A nanobody against the sulfur relay protein TusB/DsrH

The target was the sulfur relay protein TusB/DsrH from Gallaecimonas.

Target sequence: MSTLHIIANRQAFARAQELMEGCDAVLFQGDGCYQALDALPSLPCYWVAADARARALGSRCPEAVTAIDWPKVVALTLEYDKTVTW

Starting nanobody, numbered sequentially along the chain: EVQLVESGGGLVRAGGSLRLSCAASLRGISFRKIAIGWFRQDPGKEREFVAAINWRTGVTSYPDSVKGRFTISKDNARNAVYLQMNNLKPEDTAVYYCAVFMRYYSSSEWYIYWGQGTQVTVSS

In silico complex, binder last:
Amino acid sequence: MSTLHIIANRQAFARAQELMEGCDAVLFQGDGCYQALDALPSLPCYWVAADARARALGSRCPEAVTAIDWPKVVALTLEYDKTVTW
Amino acid sequence: EVQLVESGGGLVRAGGSLRLSCAASLRGISFRKIAIGWFRQDPGKEREFVAAINWRTGVTSYPDSVKGRFTISKDNARNAVYLQMNNLKPEDTAVYYCAVFMRYYSSSEWYIYWGQGTQVTVSS
């Protein structure tokens, strides 16, 4: 069973990370995009490009993070058994 | 074959409500592998995501701009989704498009099929 973890702020990340499993993935959105600039789990990581641009982070996408638009966010939710927003 | 029919658009005063409907005909396509949602577009701008619902799981997605005001829901019997829009603001004025997201093969790409759009106008 795979989970897409949506990180909408920095404070929820530590708790979310405790529940991540090897088949999971992480999507940073909103203020959660700031967390992507720090330590990342060894899982597929994405961020919402529009949210990053709104926070002046567009040129700072980490190499381990894939920037995606909203259509691809919706498609990503179809690839995982569950979606949890933190 | 995918056919999407939107309805429910119109003119409403700020603070008002509208309910949009999207009836989907998805011949030969598994509903287990789709999401249905709404986008909106002002002239000269890119389409903005509004809401989506994963058909199998019922999980919903919203951007911050509409969260708490808009609610997407589905009707399995009618193969339809609804967008309840409350506390409407002039900035919600746009053409609203129903969209179906589906996975085509083992490809990493997803396909999006668009409806024809319905106009929503919110007057101040």

Everything said here about structures and binding comes from computational prediction, not measurement.

The first design combined Val59Ile in CDR2 with Phe101His and Arg103Gln in CDR3, and it underperformed the starting template in silico. In the template, Val59 lay against the target's Thr83 and Phe101 against its Pro71 and Val74, while Arg103 only grazed its Glu79. The variant could not be placed reliably. A polar histidine may have suited the nonpolar proline and valine poorly, but the mutations could not be judged separately.

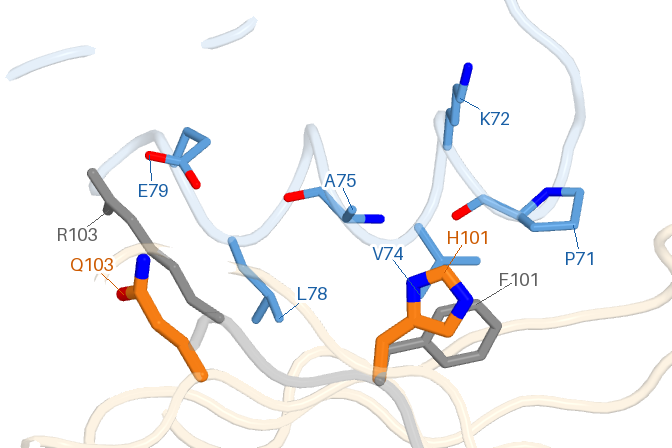
Phe101His and Arg103Gln near the target's Pro71, Val74 and Glu79, with old side chains in gray, new ones in orange and target residues in blue. Throughout, dashed lines are the polar contacts of just the one model drawn; the discussion ignores those that don't recur across predictions.

With Ile112Pro in CDR3, predicted binding was weaker. Ile112 had rested on the target's Pro71, and no dependable binding geometry emerged without it. Proline restricts the backbone and lacks an amide hydrogen, so it may have disturbed the loop.

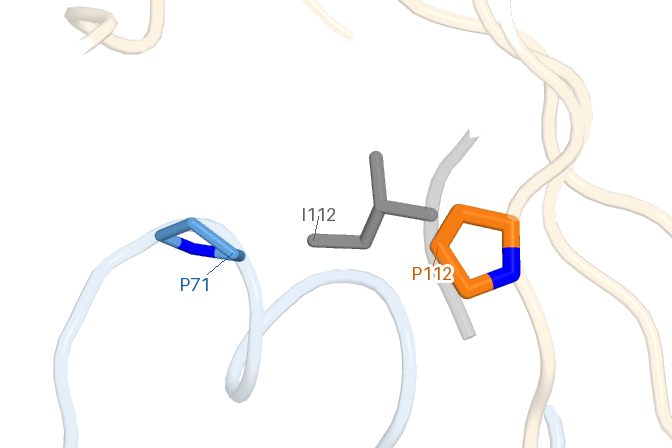
Ile112Pro beside the target's Pro71.

Arg56Phe and Val59Lys in CDR2, together with Phe101Gly, sent computed binding down. Arg56 had just reached the target's Tyr80 and Asp81. The new complex was uncertain, but glycine left no side chain to cover the target's Pro71 and Val74, one plausible cost.

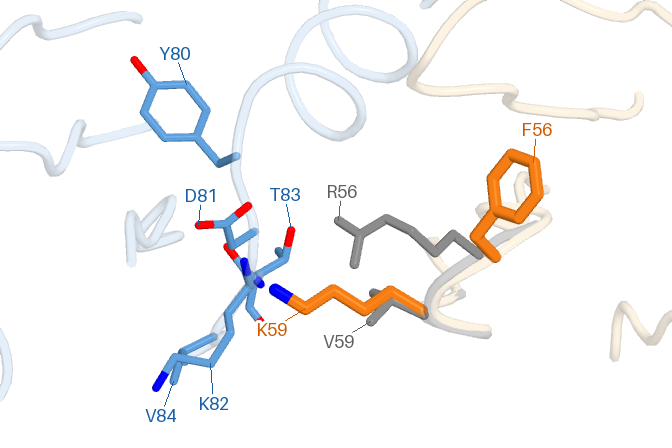
Val59Lys and Arg56Phe, laid onto the template's pose, near the target's Tyr80, Asp81 and Thr83.

A design carrying Ile34Trp in CDR1, Ala52Val in CDR2 and Phe101Val scored below the template. Ile34 had brushed the target's Leu78, while Ala52 and Phe101 both met its Val74. All the replacements were hydrophobic, so altered size or shape may have mattered, although the model was too unsettled to show how.

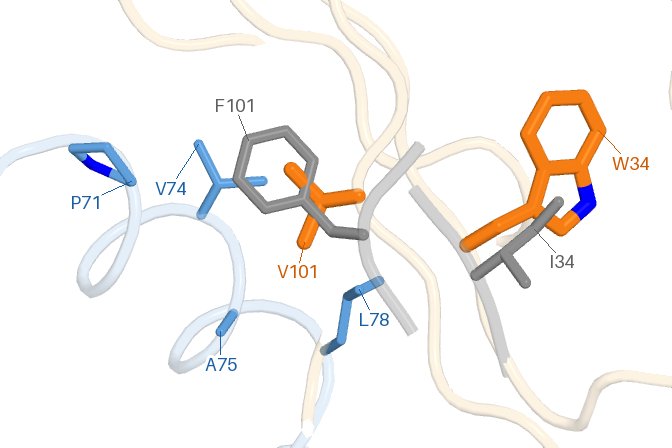
Phe101Val and Ile34Trp with the target's Pro71, Val74 and Leu78.

The CDR2 mutations Asn54His, Val59Thr and Ser61His left predicted binding about the same, and the template was kept. Asn54 had formed a hydrogen bond to the backbone of the target's Thr77, a residue that Ser61 skimmed. Without a trustworthy placement, it remained unclear whether the histidines replaced these contacts or the threonine still met the target's Thr83.

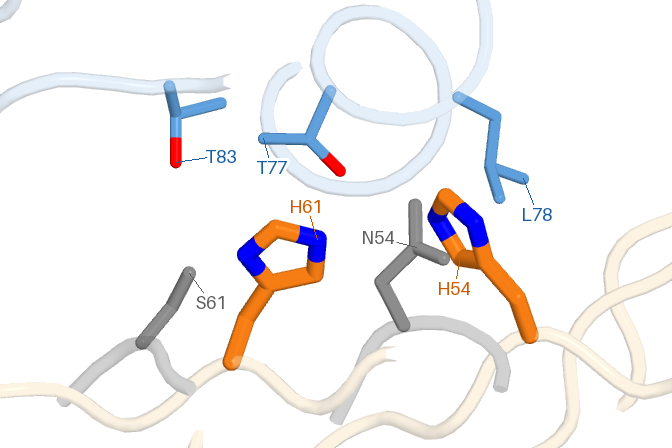
Asn54His and Ser61His around the target's Thr77, Leu78 and Thr83.

Ser61Gly on its own underperformed in silico. The serine's contact with the target's Thr77 had been marginal and the variant's position was uncertain, so the contacts did not explain the loss.

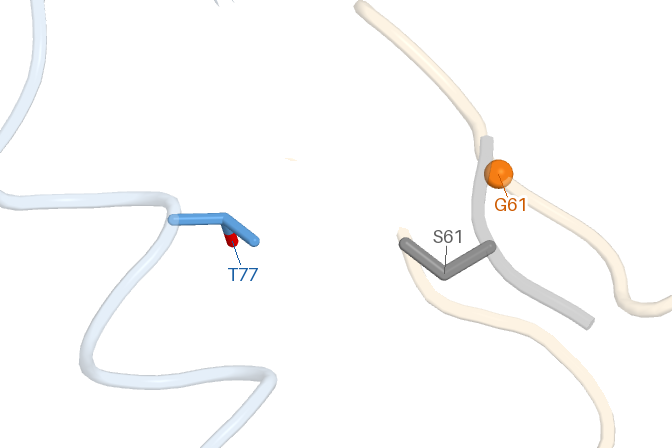
Ser61Gly next to the target's Thr77.

Computed binding went down when Arg56Lys was paired with Phe101Ser. No convincing complex was obtained. Lysine preserved the charge near the target's Asp81, whereas serine put a small polar group where a ring had covered the target's Pro71 and Val74. Either change could have contributed.

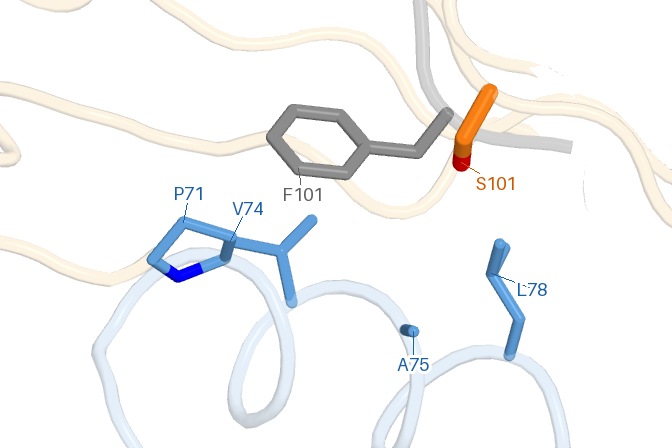
Phe101Ser, laid onto the template's pose, facing the target's Pro71, Val74, Ala75 and Leu78.

Trp110Tyr in CDR3 made predicted binding far stronger, and this design became the template. The tryptophan had lain across the target's Ala75, Leu78 and Glu79, with a hydrogen bond to the glutamate. Tyrosine sat toward the start of the same helix, on Pro71, Lys72 and Ala75. The nanobody's Arg103 now packed against Leu78 and Glu79, and its Asn54 gained a further hydrogen bond to the target's Thr77, although its Ala35 lost contact with Leu78. The smaller ring apparently let Tyr110 and Arg103 share the helix surface, which seems to have outweighed the lost bond to Glu79.

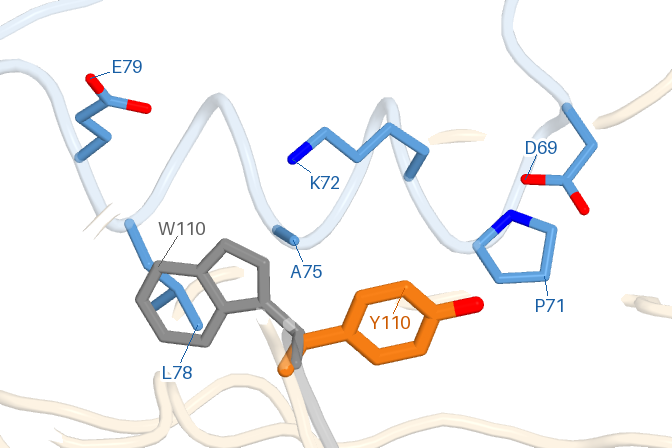
Trp110Tyr along the target's Pro71, Lys72, Ala75, Leu78 and Glu79.

Arg56Ile scored below this new template. There, Arg56 hydrogen bonded to the backbone of the target's loop residues Tyr80 and Asp81, a role suited to a long side chain tipped with hydrogen bond donors. Isoleucine has no such donors and made no lasting contact. The nanobody's Tyr110 also slipped off the target's Pro71 and Lys72, suggesting that the arginine helped to steady the wider interface.

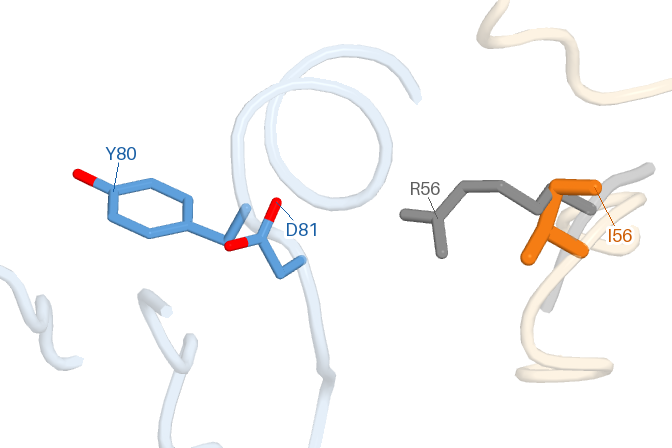
Arg56Ile opposite the target's Tyr80 and Asp81.

Predicted binding was weaker with Ser61Val and the CDR3 mutation Ser108Trp. Ser61 had sat against the target's Trp70, but valine only grazed its Ile6, Val74 and Thr77. Trp108 exchanged the serine's backbone hydrogen bond to the target's Lys72 for packing on Tyr46, Ile68 and Lys72. The nanobody's Tyr62 gained a backbone hydrogen bond to the target's Gln29, while Asn54 lost its added bond to Thr77. The new contacts apparently failed to repay those given up.

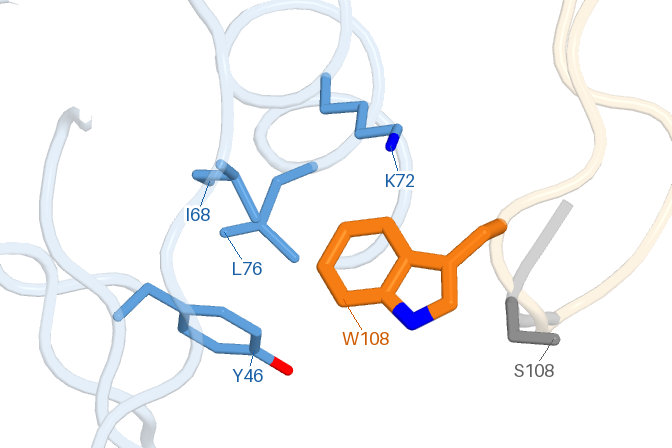
Ser108Trp among the target's Tyr46, Ile68, Lys72 and Leu76.

Arg103Lys with the reversion Tyr110Trp underperformed by a wide margin in silico. In the template, these positions together covered the target's helix from Pro71 to Glu79, and the variant had no reliable placement. Undoing the earlier gain from tyrosine probably accounted for much of the drop, leaving the lysine's effect unknown.

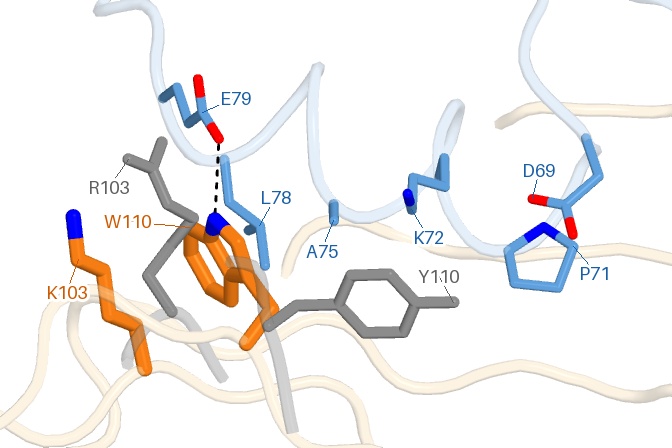
Tyr110Trp and Arg103Lys beside the target's Pro71, Lys72, Ala75, Leu78 and Glu79.

Arg56Tyr and Ser61Tyr together lowered computed binding. Tyr56 lost the arginine's hydrogen bonds and found no stable partner. Tyr61 left the target's Trp70 to pack on Ile6 and Thr77 and hydrogen bond to Thr83. The nanobody's Lys33 gained a salt bridge to the target's Asp81 and, like Ala35, packed on Leu78. However, Asn54 lost its bonds to the target's Thr77, and Val59 its contact with Thr83. The original CDR2 contacts seemed to be worth more than their replacements.

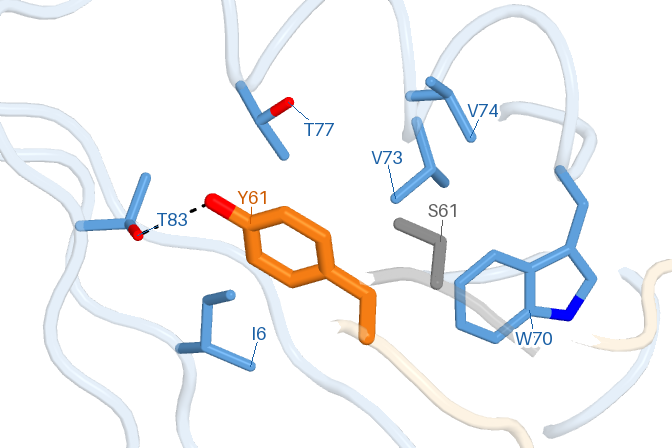
Ser61Tyr near the target's Ile6, Trp70, Thr77 and Thr83.

The design with Ile34Val and Phe101Ile outperformed the template in silico and took its place. Val34, like the isoleucine before it, hardly met the target's Leu78. Ile101 kept the contact with the target's Val74 but gave up Pro71, which Tyr110 already covered. The nanobody's Ala35 returned to Leu78, and Tyr110 gained a hydrogen bond to the target's Asp69. Trimming both side chains may have allowed a closer fit, though neither mutation was tested alone.

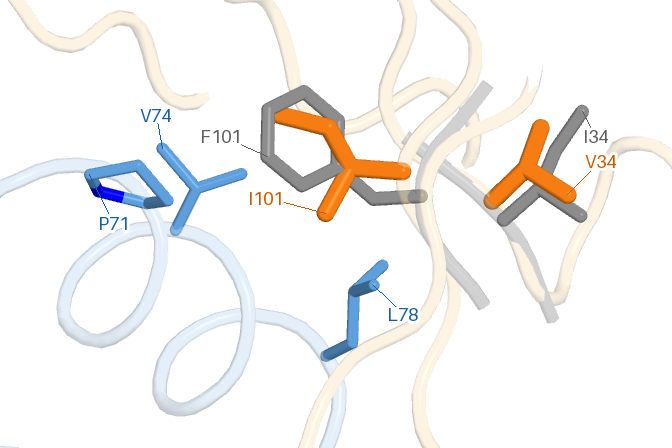
Phe101Ile and Ile34Val with the target's Pro71, Val74 and Leu78.

Ala52Trp scored far below the updated template. The tryptophan kept alanine's contact with the target's Val74 and added Thr77, while the nanobody's Ile101 and Ile112 reached the target's Ala75 and Pro71, respectively. Yet framework residue Phe49 came off Val74, Ser61 came off the target's Trp70, and Asn54 lost a hydrogen bond to Thr77. The large indole probably crowded a snug site and displaced its neighbors.

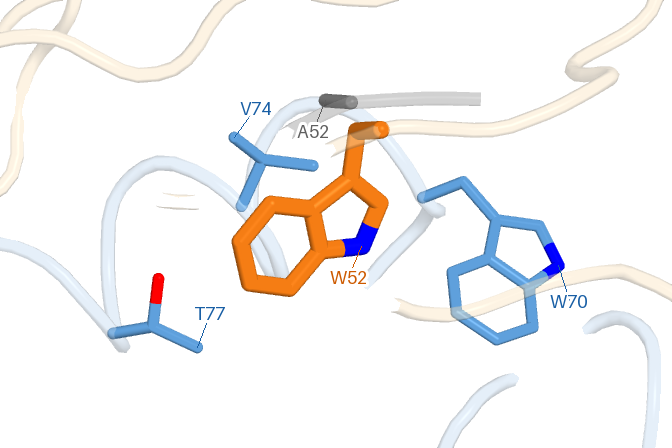
Ala52Trp against the target's Trp70, Val74 and Thr77.

Computed binding was essentially unchanged by Lys33Ser in CDR1 with Val59Phe, and the template stayed. Position 33 remained at the fringe of the target's Leu78. Phe59 extended valine's contact with the target's Thr83 to Ile6 and Thr77, but the nanobody's Ala35 lost Leu78, perhaps offsetting the gain.

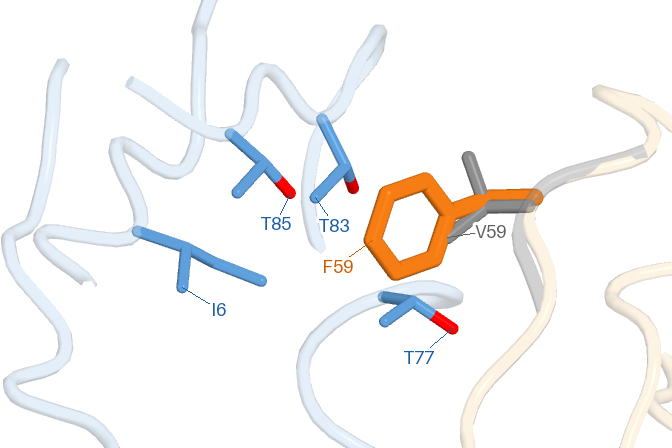
Val59Phe over the target's Ile6, Thr77, Thr83 and Thr85.

When Lys33Ser was combined with Met102Tyr and Ser108Thr in CDR3, predicted binding was much weaker. Positions 33 and 102 only skirted the target's Leu78, before and after. Ser108 had lightly touched the target's Lys72, Ala75 and Glu79, whereas threonine brushed Lys72 alone. Ile101 gained Ala75, but Ala35 lost Leu78 and Tyr110 lost its bond to the target's Asp69. These modest shifts did not readily explain so large a fall.

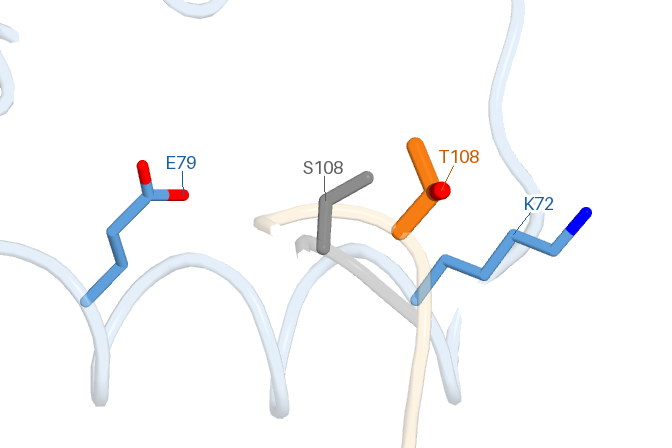
Ser108Thr near the target's Lys72 and Glu79.

With Lys33Ser, Val59Phe and Arg103Leu, computed binding went up, and the design became the template. Ser33 stayed peripheral, and Phe59 again covered the target's Ile6, Thr77 and Thr83. Leu103 retained arginine's packing on the target's Leu78 and Glu79 and added Ala75. Ser108 regained its backbone hydrogen bond to the target's Lys72, while Tyr110 lost its bond to Asp69. Because the first two mutations had been neutral as a pair, the gain could be traced to Arg103Leu in this background. Despite the nearby glutamate, the site appeared to value a nonpolar fit above a positive charge.

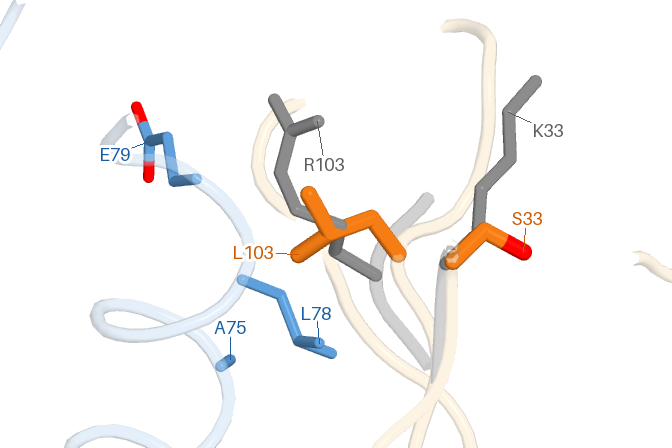
Arg103Leu and Lys33Ser by the target's Ala75, Leu78 and Glu79.

This design was the best overall, with a confidently modelled interface and far stronger predicted binding than the start. It carried Lys33Ser, Ile34Val, Val59Phe, Phe101Ile, Arg103Leu and Trp110Tyr.

Final sequence: EVQLVESGGGLVRAGGSLRLSCAASLRGISFRSVAIGWFRQDPGKEREFVAAINWRTGFTSYPDSVKGRFTISKDNARNAVYLQMNNLKPEDTAVYYCAVIMLYYSSSEYYIYWGQGTQVTVSS

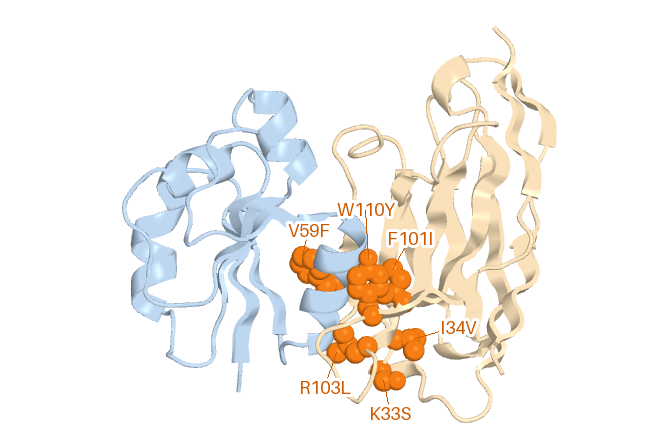
The whole final complex, with the target in pale blue, the nanobody in pale orange and side chains that differ from the start as orange spheres.

The predictions favored a binder that covered the target's helix from Trp70 to Glu79 with nonpolar side chains of well-matched size. The clearest preferences were tyrosine at nanobody position 110, over Pro71, Lys72 and Ala75, and leucine at 103, over Ala75, Leu78 and Glu79. Ile101 and the small Ala52 met the target's Val74, while framework residues Phe39, Phe49 and Pro63 completed the cover of Trp70, Pro71 and Val74. Alongside this patch, the models favored hydrogen bonding side chains in CDR2, with Asn54 bonding to the target's Thr77 and Arg56 to the backbone of its Tyr80 and Asp81. Serine served at 61 and 108, and phenylalanine was accommodated at 59.

The predictions disfavored tryptophan at 52 or 110, proline at 112, glycine at 61 and isoleucine at 56. Designs with a polar or smaller residue than isoleucine at 101, or a larger one than serine at 108, also scored lower, though always with other mutations present. New contacts generally did not pay when they displaced the existing hydrogen bonds and packing of CDR2.